Designing a minibinder against a Gluconobacter phage tail assembly chaperone

Our target is a phage tail assembly chaperone from Gluconobacter, possibly just one domain of it.

Here is the target sequence: MRQWFIVSGGTIVRSVSSANTPDVASGEVALDASFYPESGIGEAPVWPRTHRNGLLTASDWTQLGDLALTADQVAAAKTYRASLRNLPATDKDPASVVWPAIPDFI

And here is the starting binder: SVYRPIYVVAQNLKEMYSAEEAEKALKKLESFLEKYKKMLIRDKKKYKNSPEYAYYKDFSEKEFDRRAEKIKKDFVEFFKKKKQ

Nobody has measured binding here; every structure and outcome comes from a computer prediction.

Our first candidate makes two replacements in the binder, P5->L and E52->G. Its predicted affinity class is severely compromised. In the starting design, P5 in helix 1 rests against the target's W61, and E52 in helix 3 lies against the target's N53 and T57. The candidate cannot be placed reliably, so we have no new contacts to inspect. Leucine may fit poorly beside the tryptophan, or glycine may cost both contact and helix stability.

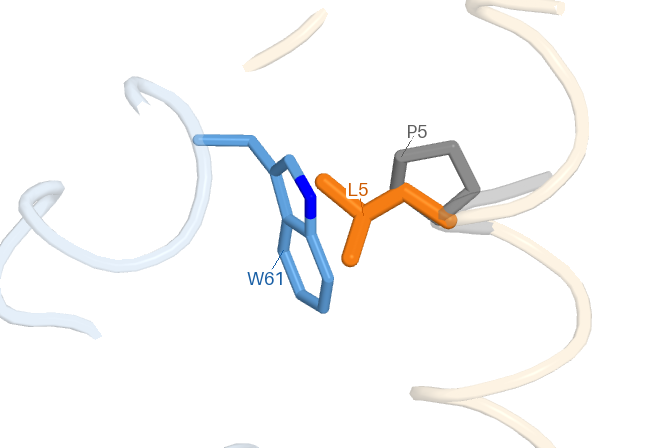
P5->L is overlaid on the earlier pose beside target W61, with the old side chain gray, the new one orange and target residues blue. Here and below, any dashes link polar atoms that lie close in one sampled model; the description keeps to bonds found in a majority of the models.

Next come F32->R and Y36->K, in helix 2. Against the incumbent, our best design so far and still the starting one, predicted binding is far weaker. Both aromatic rings lie on the target's W61, and Y36 also covers L64. Again no dependable arrangement emerges. Charges are costly to bury, so they plausibly suit this greasy patch badly.

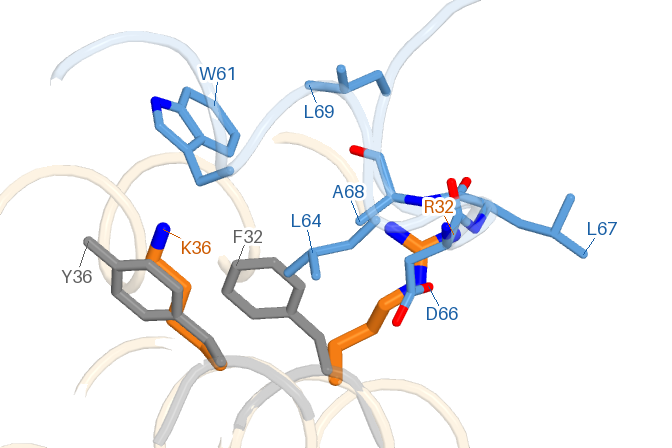
F32->R and Y36->K are overlaid on the earlier pose near target W61, L64 and L67.

With R4->K and K28->F, the modelled grip on the target tightens. In helix 1, R4 hydrogen-bonds to the backbone of target D104. Lysine keeps that bond, adds one to the backbone of I106, and lies along F105 and I106. In helix 2, K28 only grazes the target's D66 and L67, whereas phenylalanine settles against both and against A68. Either gain could explain the result, and we carry both replacements forward as the new incumbent.

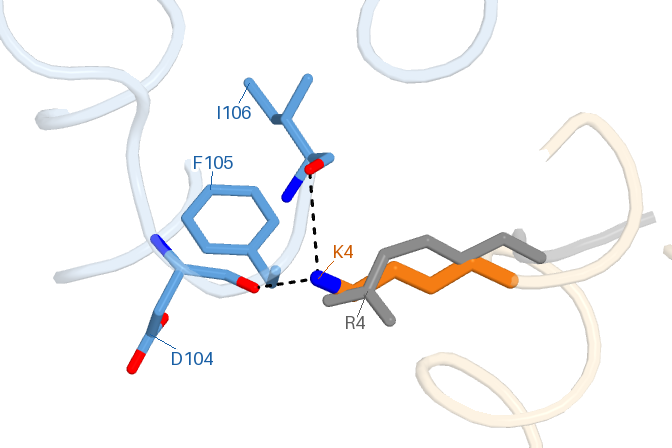
R4->K is shown with target D104, F105 and I106.

For M16->Q with K35->R, the predicted affinity class is essentially unaltered. M16, in helix 1, lies across the target's A68, L69 and T70; glutamine trades that for a hydrogen bond to the A68 backbone. K35, in helix 2, bonds to the backbone of target G65; arginine keeps this, and also bonds to and leans on D66. Gains and losses may cancel, and we keep the incumbent.

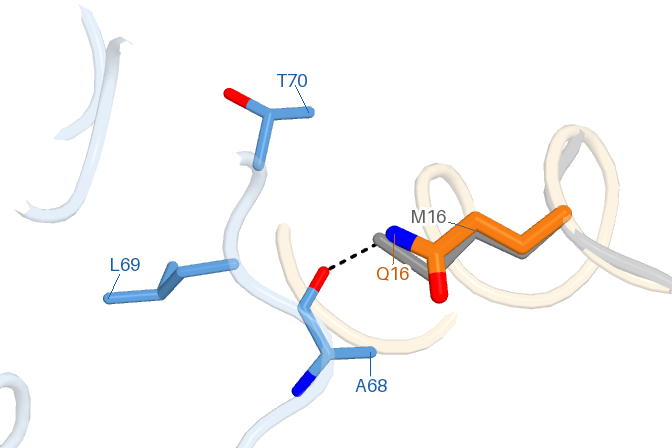
M16->Q is shown near target A68, L69 and T70, with the old binder overlaid on the new pose.

Now take K4->R and V9->D. Compared with the incumbent, this candidate is predicted to bind far more weakly. Arginine falls back to bonding with the target's D104 alone. V9, in helix 1, brushes target W61 and A68, while aspartate brushes only A68, and the binder's K35 loses its bond to G65. Besides the lost contacts, a carboxylate beside nonpolar surface is a likely burden.

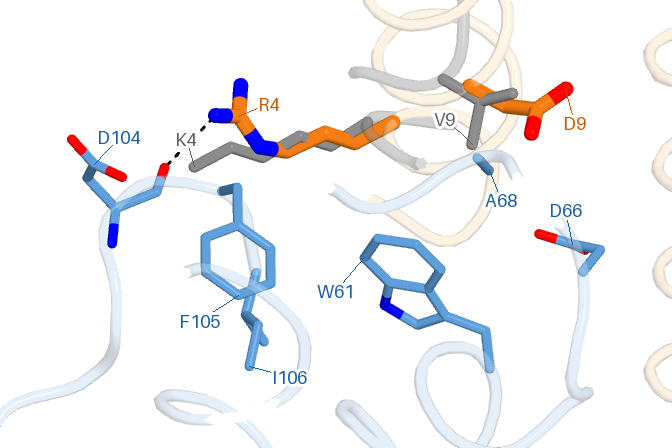
K4->R and V9->D are shown with target W61, A68, D104, F105 and I106.

The computed grip of the K4->H, Y47->F candidate loosens. Histidine bonds to the backbone of target F105 and touches I106, but gives up lysine's bonds to D104 and I106, perhaps for lack of reach. In helix 2, Y47 just skims the target's T57, and phenylalanine makes no lasting contact.

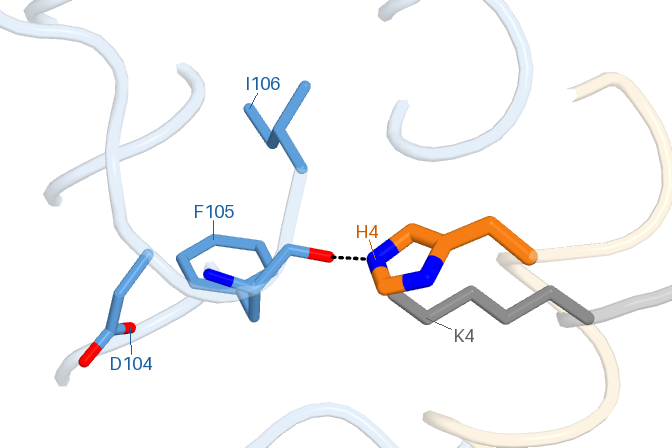
K4->H is shown with target D104, F105 and I106.

With N12->A and M16->L, the expected affinity class is badly compromised. N12, in helix 1, hydrogen-bonds to the target's Q73 and to the backbone of A68, and alanine's side chain can do neither. Branched leucine may also fail to follow methionine along A68 to T70. These remain inferences, because the candidate's placement is uncertain.

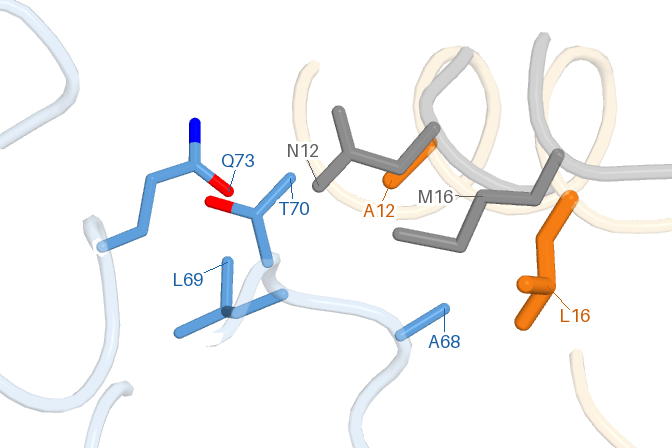
N12->A and M16->L are shown near target A68, L69, T70 and Q73.

K4->E with L13->V comes out far weaker than the incumbent in the prediction. Glutamate cannot donate lysine's hydrogen bonds and may be repelled by the target's acidic tail, with which it loses steady contact. Valine at 13, in helix 1, still touches target A68, as leucine does. New contacts from binder V9 to target W61, and binder A54 to target F35, do not make up the difference.

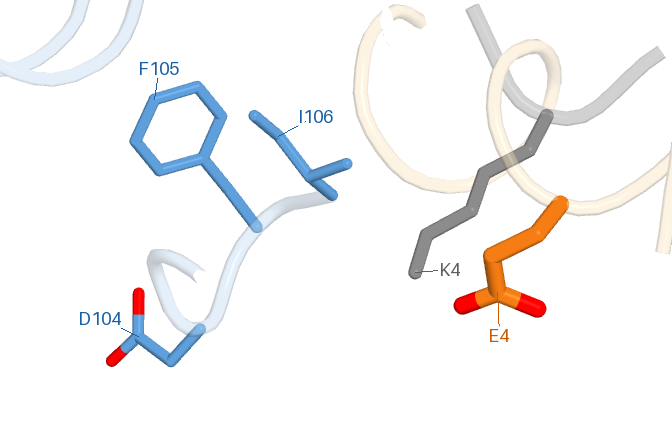
K4->E is shown with target D104, F105 and I106.

With V9->I and Y55->K, the predicted grip slackens. Isoleucine turns valine's glancing touch into real packing against the target's W61, A68 and L69. In helix 3, lysine lies against target A58, as tyrosine does. The contacts alone do not explain the decline, though a flexible, charged chain may be a poor substitute for a ring.

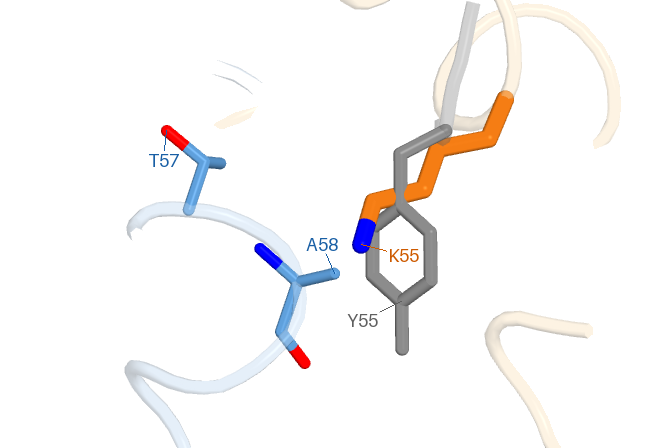
Y55->K is shown with target T57 and A58.

For V8->W and F28->V, the modelled affinity class is compromised. V8, in helix 1, touches both W61 and F105 of the target; tryptophan keeps only F105. Valine at 28 retains target L67 and A68 but loses D66. The binder's V9 and F32 gain packing, while K4 loses its D104 bond and its packing on the tail. The larger ring may be crowding that neighbour.

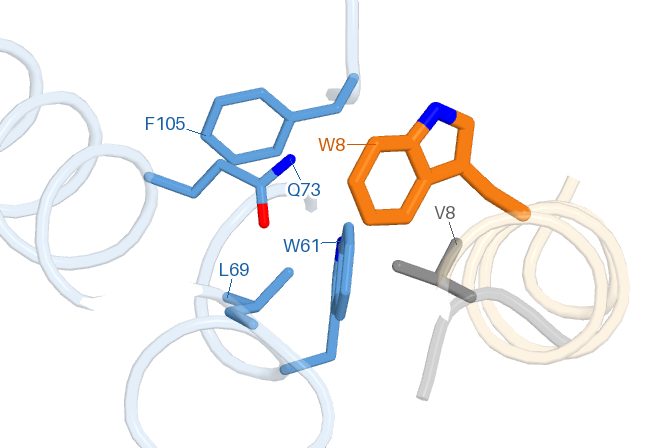
V8->W is shown with target W61, L69, Q73 and F105.

Next, K35->M and P51->N. Relative to the incumbent, computed binding is much weaker. Methionine leans on the target's L64 but cannot supply lysine's bond to the G65 backbone. In helix 3, asparagine touches target T50, as proline does. The missing bond may matter, as may the loss of proline's rigidity.

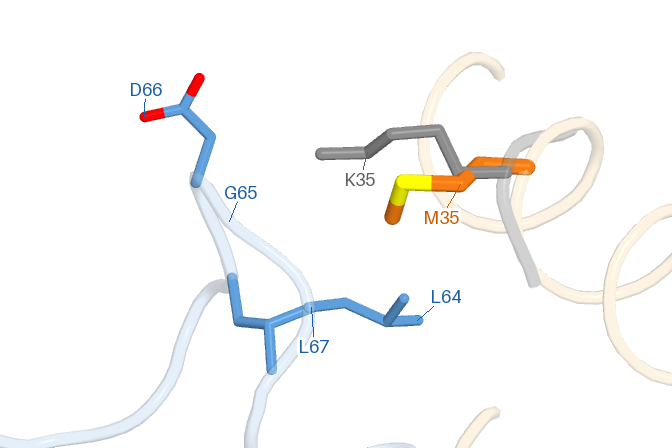
K35->M is shown with target L64, G65, D66 and L67.

The expected grip of the V8->K, M39->Y candidate loosens sharply. Lysine at 8 bonds to the backbone of target D104 and keeps F105, while the binder's K4 loses those same contacts. In helix 2, M39 covers target D60, W61 and L64; tyrosine adds a hydrogen bond to D60. But both new residues leave W61. Binder V9 gains packing and N12 loses some, and overall the new bonds seem poor compensation for leaving the tryptophan.

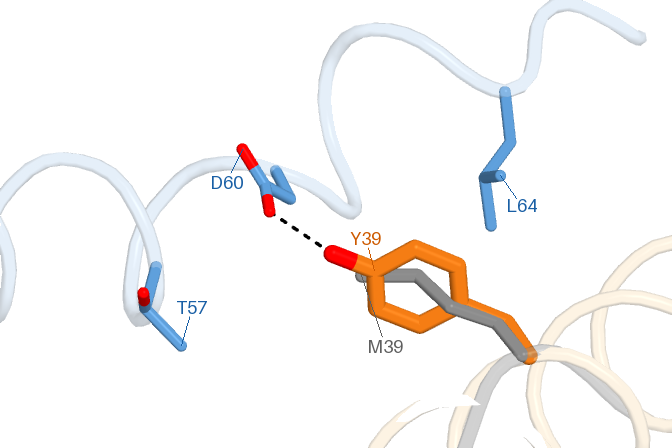
M39->Y is shown near target T57, D60 and L64, with the old binder overlaid on the new pose.

With K4->H and P5->R, the predicted affinity class drops steeply. No trustworthy complex emerges. We have seen histidine miss lysine's bonds to the target's tail, and arginine now puts a long, charged chain where compact proline meets target W61. Both could contribute.

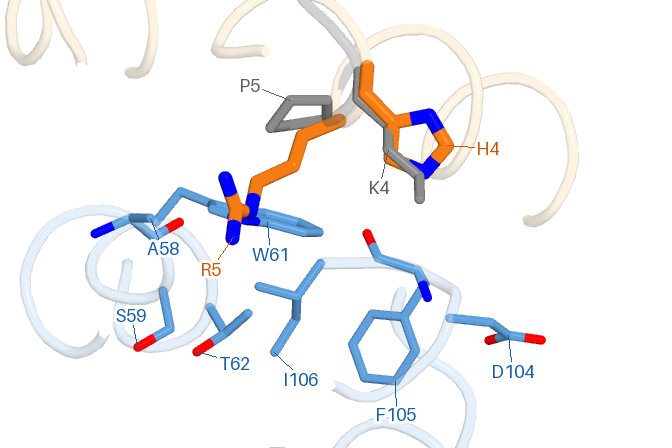
K4->H and P5->R are overlaid on the earlier pose near target W61, D104, F105 and I106.

V8->E with N12->Y, set against the incumbent, is far weaker in the model. Its position on the target is again unresolved. Glutamate would bring charge between the target's W61 and F105, and bulky tyrosine is unlikely to reproduce asparagine's bonds to A68 and Q73.

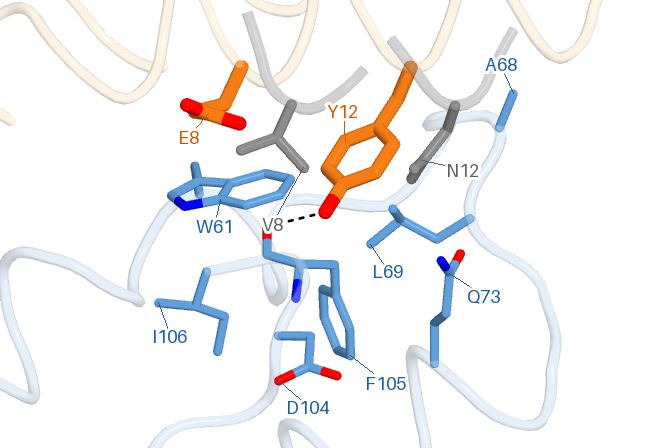
V8->E and N12->Y are shown near target W61, A68, Q73 and F105.

With K4->M and Y55->L, the computed grip eases. Methionine resembles lysine in length but lacks its amine, and keeps only packing against target I106. Leucine at 55 retains the target's A58 and adds F35 and T57, while binder N12 stops packing against A68. The lost backbone bonds may outweigh the added contacts.

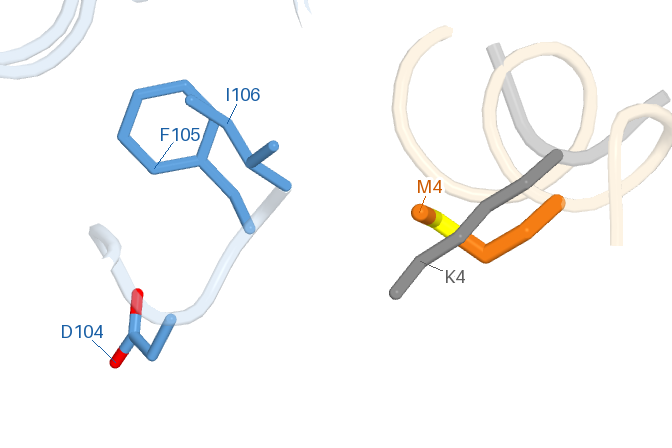
K4->M is shown with target D104, F105 and I106.

Now consider V9->I and K57->L. The predicted affinity class is improved. Isoleucine again fills out against the target's W61, A68 and L69, where valine makes little contact. Binder position 57, in helix 3, has no consistent contact as either lysine or leucine. Isoleucine offers the visible explanation, but it has not been tried alone, and leucine could act through the binder's own fold. We keep both.

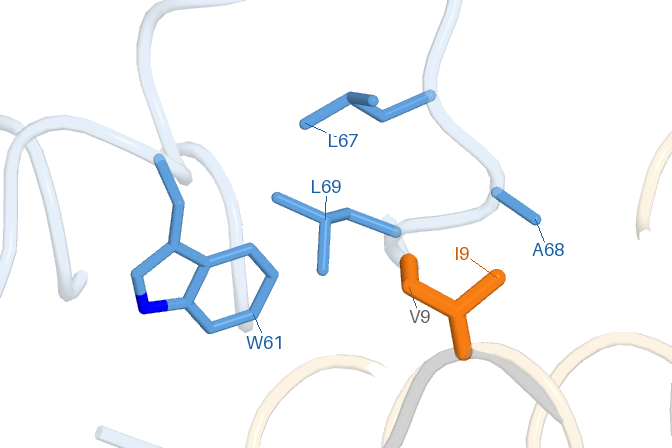
V9->I is shown near target W61, L67, A68 and L69, with the old binder overlaid on the new pose.

This candidate is our best overall, carrying R4->K, V9->I, K28->F and K57->L. It is predicted to bind far better than the starting design, with a confidently modelled interface.

Here is its sequence: SVYKPIYVIAQNLKEMYSAEEAEKALKFLESFLEKYKKMLIRDKKKYKNSPEYAYYLDFSEKEFDRRAEKIKKDFVEFFKKKKQ

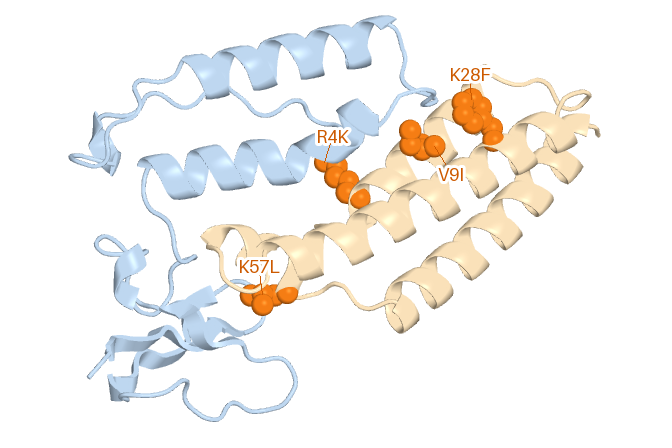
The final complex is shown with the target pale blue, the binder pale orange and the changed side chains as orange spheres.

So what does this target want? The predictions favor a nonpolar cradle around its W61, built from the binder's P5, V8, I9, F32, Y36 and M39, with compact side chains at 5 and 8. They favor covering the target's D66 to T70 loop with F28, L13 and M16, although glutamine at 16 is tolerated alongside arginine at 35. Around that core they favor hydrogen-bond donors that reach the target's backbone: lysine at 4 for D104 and I106, asparagine at 12 for A68 as well as for Q73, and lysine or arginine at 35 for G65. In helix 3, the best design retains P51, E52, Y55 and Y56 against the target's T50, N53, T57 and A58.

The predictions argue against charges facing W61, oversized residues at 8 or 12, an acid at 4, and giving up those backbone bonds. Since every candidate changes two residues, take these as patterns across the predictions, with no single replacement proven on its own.